The surface this nanobody covers on its target, the archaeal protein ArsC, is mostly loop, bordered by helix and strand. All the structures and binding outcomes here are computer predictions, not measurements.

Target sequence: MKKRILFICTHNANRSQIAEGFVNNLYSDRYEAYSAGMQPTEINPISIEIMKEIGIDISKYKSKGIEDFLDKEFDYVVMLCDSSVGCPFFPGGKEYIHMNFEDPSVFKGNEEDIMTSYRKLRDEIGKWIKDTFIDSKK

Starting nanobody: QVQLQESGGGLVQPGGSLRLSCIASGRTDSIAVTGWFRQVPGKERTFVSGILLALDLTYYVNSVKGRFTISRDRAKNTVYLQMNSLKPEDTAVYYCAAKLYYSGQTYWGQGTQVTVSS

Numbering runs sequentially along each chain, not by an antibody scheme. Swapped residues always belong to the binder, and the residues they touch to the target. Each step modifies the running best, initially the starting nanobody, and is compared with it.

Q: In CDR2, Ala54 grazes Ser84 and Val85, while Tyr59 lies against Ile66, Glu67 and Pro88 and hydrogen-bonds to the Phe89 backbone. Should I expect Ala54 to Phe with Tyr59 to Leu to leave binding intact, or change it?

A: Change it, much for the worse, in the prediction. No reliable pose emerges. Leucine cannot make tyrosine's hydrogen bond, but either swap could be responsible.

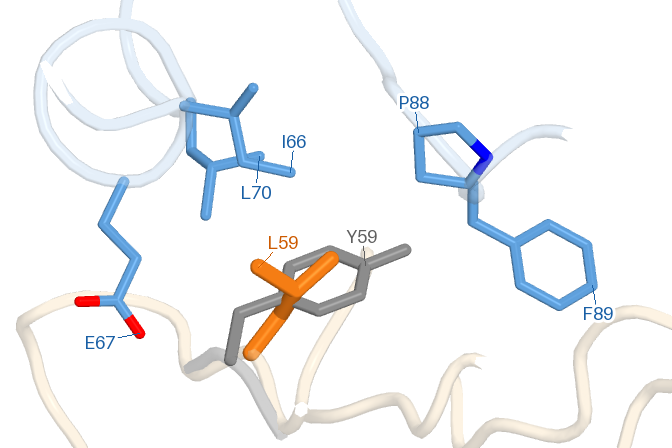
Tyr59 to Leu overlaid on the earlier pose near Ile66, Glu67 and Phe89, with the old side chain gray, the new one orange and target residues blue. Here and below, any dashes link polar atoms that lie close in one sampled model; a bond that most other predictions lack is treated as absent in the text.

Q: Is a variant with only Tyr59 to Met, at that same contact, predicted to be a stronger binder?

A: No, a far weaker one, with no settled placement. Methionine is hydrophobic but has neither ring nor hydroxyl, so Tyr59 probably supplies more than greasy bulk.

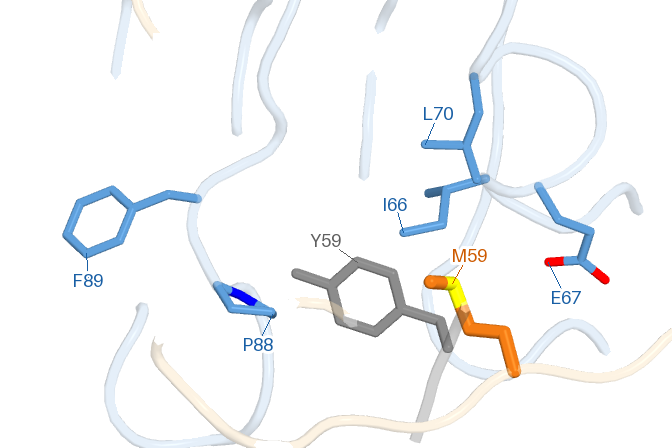
Tyr59 to Met beside Ile66, Glu67, Pro88 and Phe89.

Q: Lys99 in CDR3 touches Phe89 and hydrogen-bonds to the Pro88 backbone. With Lys99 to Glu plus Tyr59 to Arg, does the modelled binder become less sticky?

A: Yes, much less, and its position is uncertain. Arginine might seem a partner for Glu67, but it gives up the ring, and glutamate cannot donate lysine's hydrogen bond. Either loss could matter.

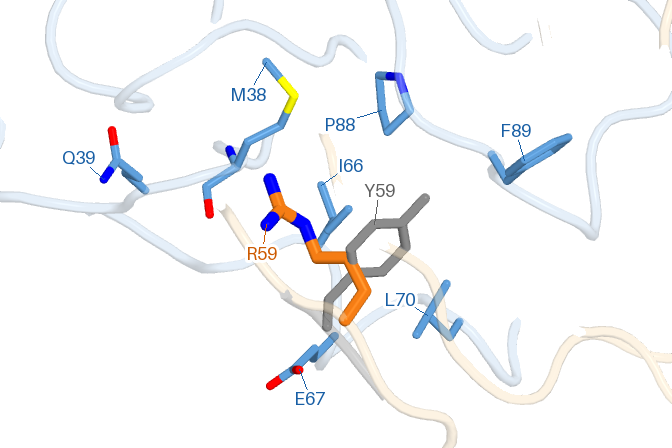
Tyr59 to Arg overlaid on the earlier pose near Glu67, Pro88 and Phe89.

Q: In CDR1, Val33 rests on Phe89 and Gly35 brushes it. How does Val33 to Tyr with Gly35 to Met and Tyr59 to Arg fare against the running best?

A: It is predicted to fare far worse, with no trustworthy pose. Added bulk may crowd Phe89, though losing Tyr59 could be enough.

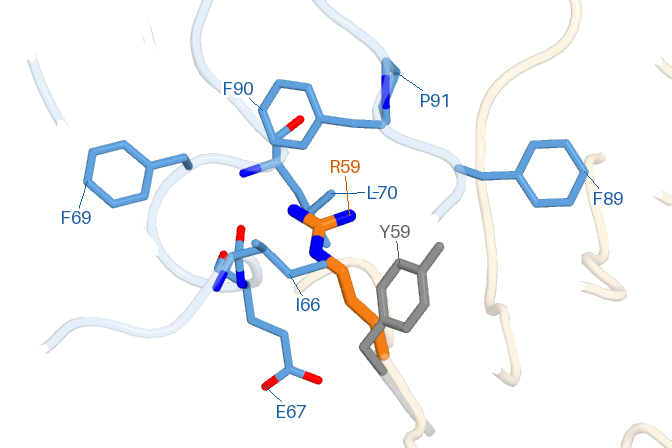
Tyr59 to Arg overlaid on the earlier pose near Glu67, Leu70 and Phe89.

Q: Leu57 in CDR2 sits against Met38 and Gln39. Should I expect Leu57 to Gln to change binding?

A: Yes, predicted binding falls sharply, and the docking becomes unclear. A polar amide is likely a poor substitute for hydrocarbon beside Met38.

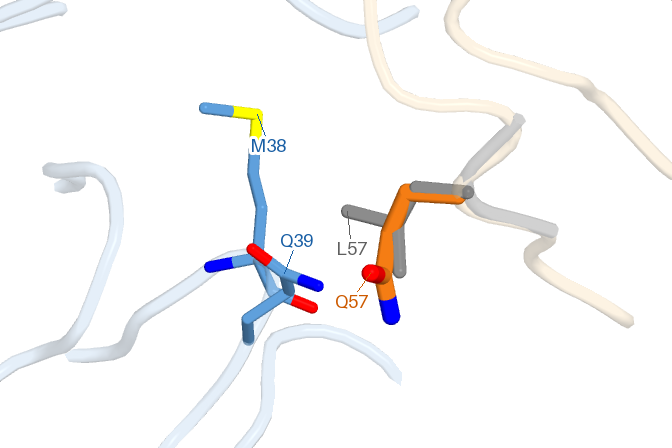
Leu57 to Gln overlaid on the earlier pose near Met38 and Gln39.

Q: Gly35 only just reaches Phe89. Does Gly35 to Phe give a stronger binder?

A: No, the model makes it far weaker and cannot place it with confidence. Aromatic rings can stack, but glycine's lack of a side chain probably leaves room that Phe89 needs.

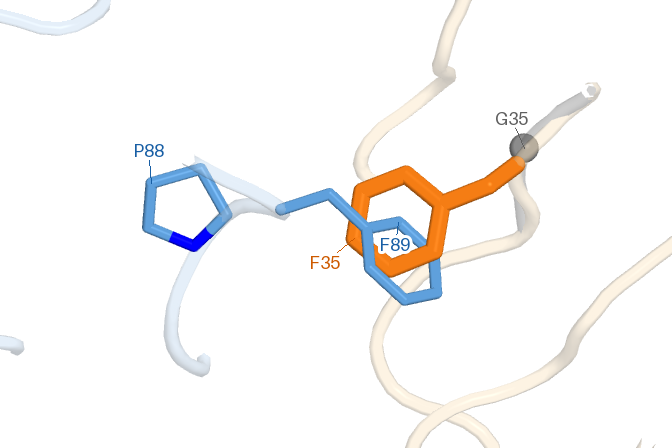
Gly35 to Phe overlaid on the earlier pose near Pro88 and Phe89.

Q: Ala98 in CDR3 skims Phe89, which Val33 also contacts. With Val33 to Tyr and Ala98 to Tyr, is the binder less sticky?

A: Yes, it is expected to be far less sticky, and no convincing complex forms. The new rings may overfill the space around Phe89, though neither is tested alone.

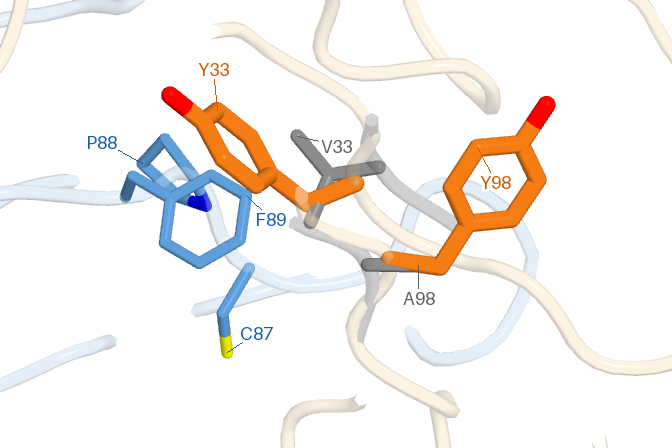
Val33 to Tyr and Ala98 to Tyr overlaid on the earlier pose near Cys87, Pro88 and Phe89.

Q: Ala97 in CDR3 lies directly against Phe89. How does Ala97 to Leu fare?

A: Far worse by prediction, without a dependable pose. Leucine keeps the contact nonpolar, so size is the likely problem.

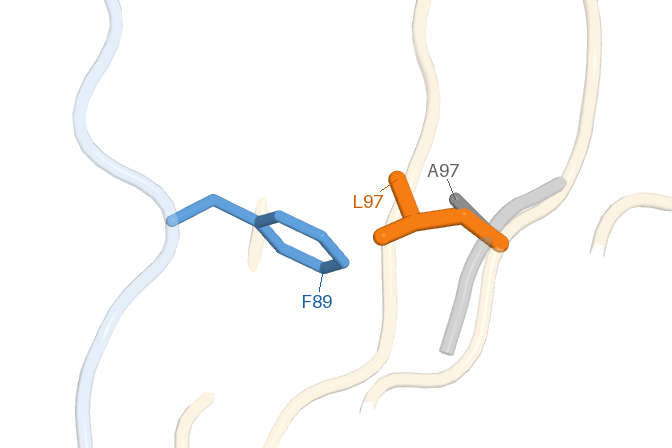
Ala97 to Leu overlaid on the earlier pose near Phe89.

Q: Should I expect Ala97 to Tyr, facing the same Phe89, to leave binding intact?

A: No, computed binding is much worse, and the placement is again doubtful. Both aliphatic and aromatic replacements cost heavily, suggesting that little more than a methyl fits. The starting nanobody remains the running best.

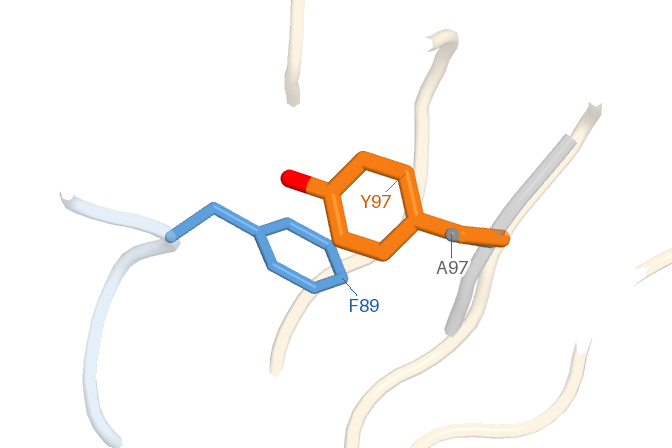
Ala97 to Tyr overlaid on the earlier pose near Phe89.

Q: Val33 touches the target at Phe89. Is the Val33 to Thr variant a stronger binder?

A: Yes, it is predicted to be far stronger, and becomes the running best. Thr33 keeps the Phe89 contact and hydrogen-bonds to the Cys87 backbone. Nearby, Lys99 trades its hydrogen bond for packing on Cys87 and Pro88, and Tyr59 gains Leu70. Threonine probably helps by adding a hydroxyl within valine's compact shape.

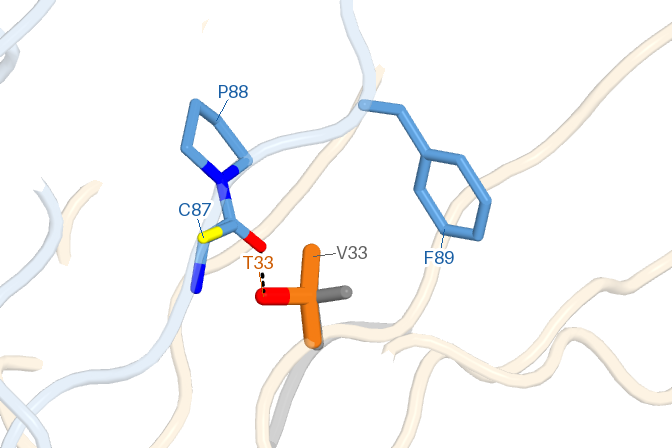
Val33 to Thr beside Cys87, Pro88 and Phe89.

Q: Gly35 borders Phe89, Leu55 in CDR2 touches Val85, and Lys99 now runs along Cys87, Pro88 and Phe89. With Gly35 to Arg, Leu55 to Pro and Lys99 to His, is the binder less sticky?

A: Yes, far less in the model, which finds no clear pose. Bulk at position 35 is again suspect, although proline could also distort CDR2 and histidine lacks lysine's reach.

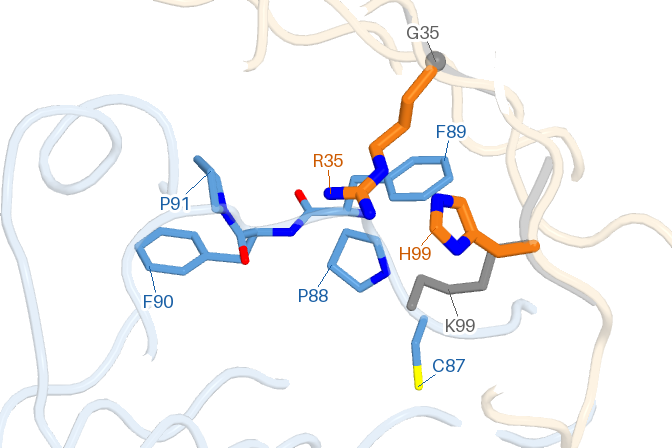
Lys99 to His and Gly35 to Arg overlaid on the earlier pose near Cys87, Pro88 and Phe89.

Q: How does Lys99 to Ile alone, along that same stretch from Cys87 to Phe89, fare against the running best?

A: Its predicted binding is far worse. Ile99 reaches only Phe89, and Tyr59 loses Pro88. In this setting, the shorter side chain seems to leave the target loop less well covered.

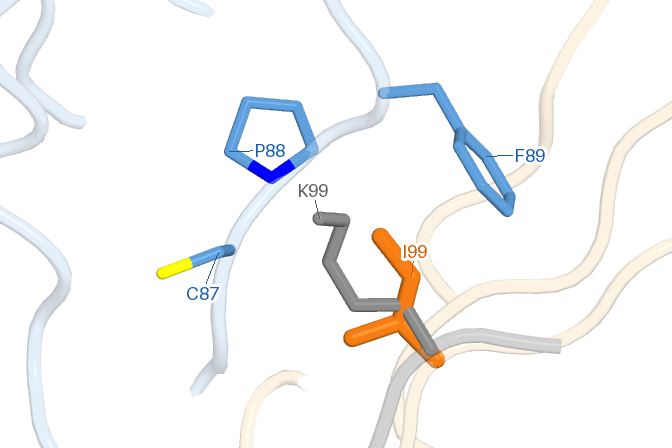
Lys99 to Ile beside Cys87, Pro88 and Phe89.

Q: Leu52 in CDR2 contacts Met38, Val85 and Pro88, Tyr59 bonds to the Phe89 backbone, and Lys99 lines that loop. Should I expect Leu52 to Pro, Tyr59 to Val and Lys99 to Leu to change binding?

A: Yes, much for the worse as computed, leaving no credible pose. Blame cannot be divided, but the result matches every other replacement of Tyr59.

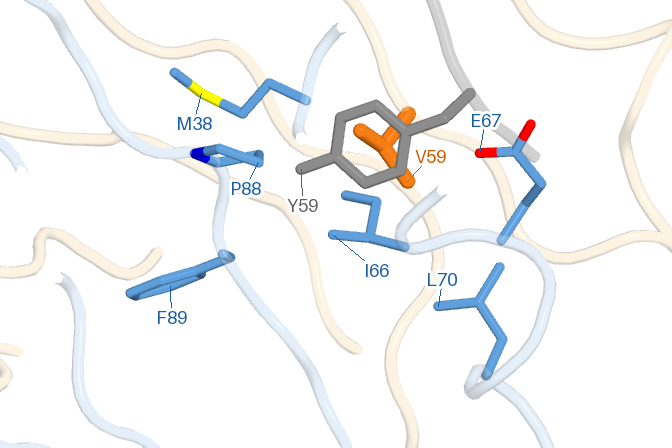
Tyr59 to Val beside Ile66, Glu67, Leu70 and Phe89.

Q: Ala54 makes only glancing contact with Ser84 and Val85. Is the Ala54 to Tyr variant a stronger binder?

A: No, it is modelled as far weaker. Tyr54 does settle against Val85, but Leu52 loses that residue, so the ring may displace a better contact. The Thr33 design remains the running best.

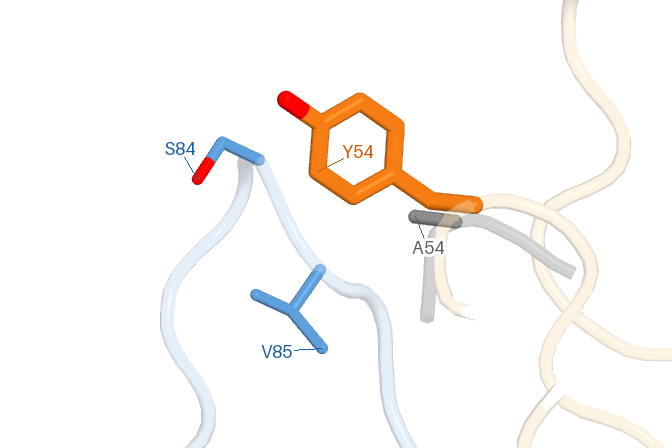
Ala54 to Tyr beside Ser84 and Val85.

Q: Leu57 meets Met38 and Gln39, Lys99 spans Cys87 to Phe89, and Tyr102 in CDR3 touches Ser83. With Leu57 to Val, Lys99 to Ile and Tyr102 to Gly, is the binder less sticky?

A: No, it is predicted to be stickier, and all these swaps carry forward. Val57 keeps leucine's partners and, unlike glutamine, stays nonpolar. Ile99 touches only Phe89, and Gly102 has no lasting contact. Since Ile99 alone was costly, its companions evidently change the balance, but the contacts do not explain how.

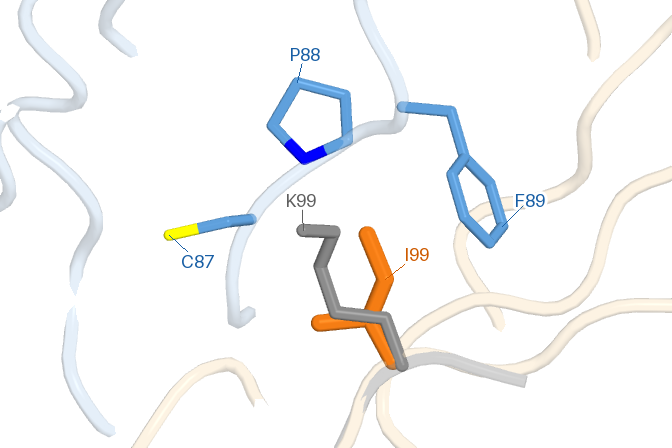
Lys99 to Ile beside Cys87, Pro88 and Phe89.

Q: In CDR3, Gly104 has no consistent target contact and Thr106 rests on Phe89. How does Gly104 to Leu with Thr106 to Ile fare?

A: It fares better in the prediction and becomes the running best. Leu104 reaches Cys87 and the strand residues Met79 and Tyr96, while Ile106 stays on Phe89. Covering more hydrophobic surface is a plausible reason, though neither swap is isolated.

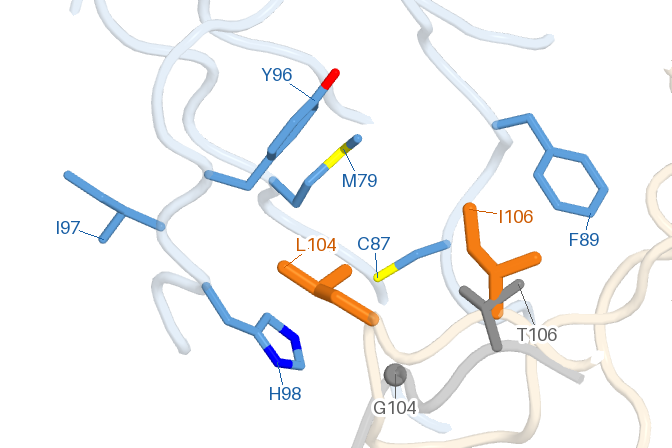
Gly104 to Leu and Thr106 to Ile beside Met79, Cys87, Phe89 and Tyr96.

Q: Leu52 touches Met38, Val85 and Pro88, Ala54 grazes Ser84 and Val85, and Leu104 covers Met79, Cys87 and Tyr96. Should I expect Leu52 to Phe, Ala54 to Tyr and Leu104 to Ser to change binding?

A: Yes, the prediction is far worse. Phe52 exchanges Pro88 for Gly86 and Cys87, Tyr54 meets Val85 while Leu55 loses it, and Ser104 touches only His98. Crowding in CDR2 and lost hydrophobic cover may both contribute.

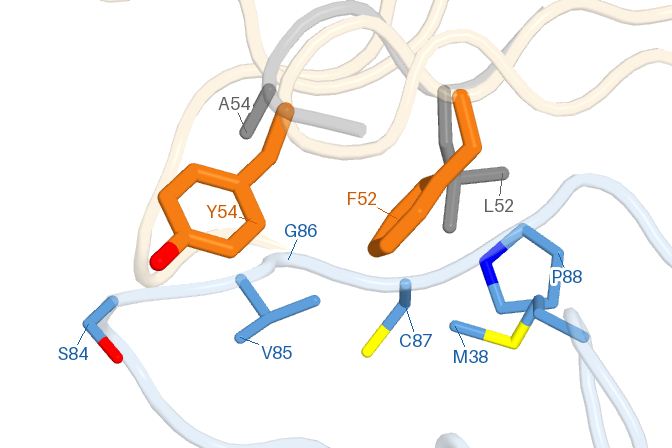
Leu52 to Phe and Ala54 to Tyr beside Met38, Val85, Cys87 and Pro88.

The best design overall carries Val33 to Thr, Leu57 to Val, Lys99 to Ile, Tyr102 to Gly, Gly104 to Leu and Thr106 to Ile. It is predicted to bind far better than the start, with a confidently modelled interface.

Final nanobody: QVQLQESGGGLVQPGGSLRLSCIASGRTDSIATTGWFRQVPGKERTFVSGILLALDVTYYVNSVKGRFTISRDRAKNTVYLQMNSLKPEDTAVYYCAAILYGSLQIYWGQGTQVTVSS

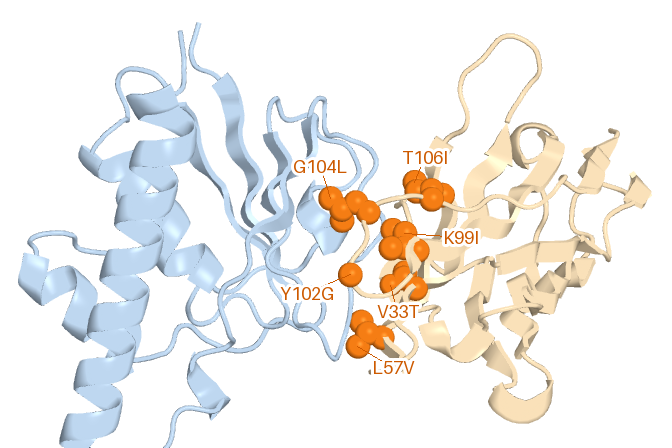
The final complex, with the target pale blue, the binder pale orange and side chains that differ from the start as orange spheres.

For this target, the predictions favor a snug, largely hydrophobic pocket around its Phe89, built from the binder's Thr33, Phe37, Phe47, Ala97, Ile99 and Ile106, with Gly35 and Ala97 kept small. They favor hydrogen bonds to the target loop's backbone, from Thr33 to Cys87 and from Tyr59 to Phe89. Around that center, aliphatic binder residues at 52, 55 and 57 cover the target's Met38 and Val85, Leu104 covers Met79 and Tyr96, and Lys65 forms a salt bridge with Glu67.

The predictions disfavor replacing the binder's Tyr59, enlarging positions 35 or 97, and placing a large ring at 54 or glutamine at 57. Isoleucine at 99 is favored only in company, having arrived with Val57 and Gly102.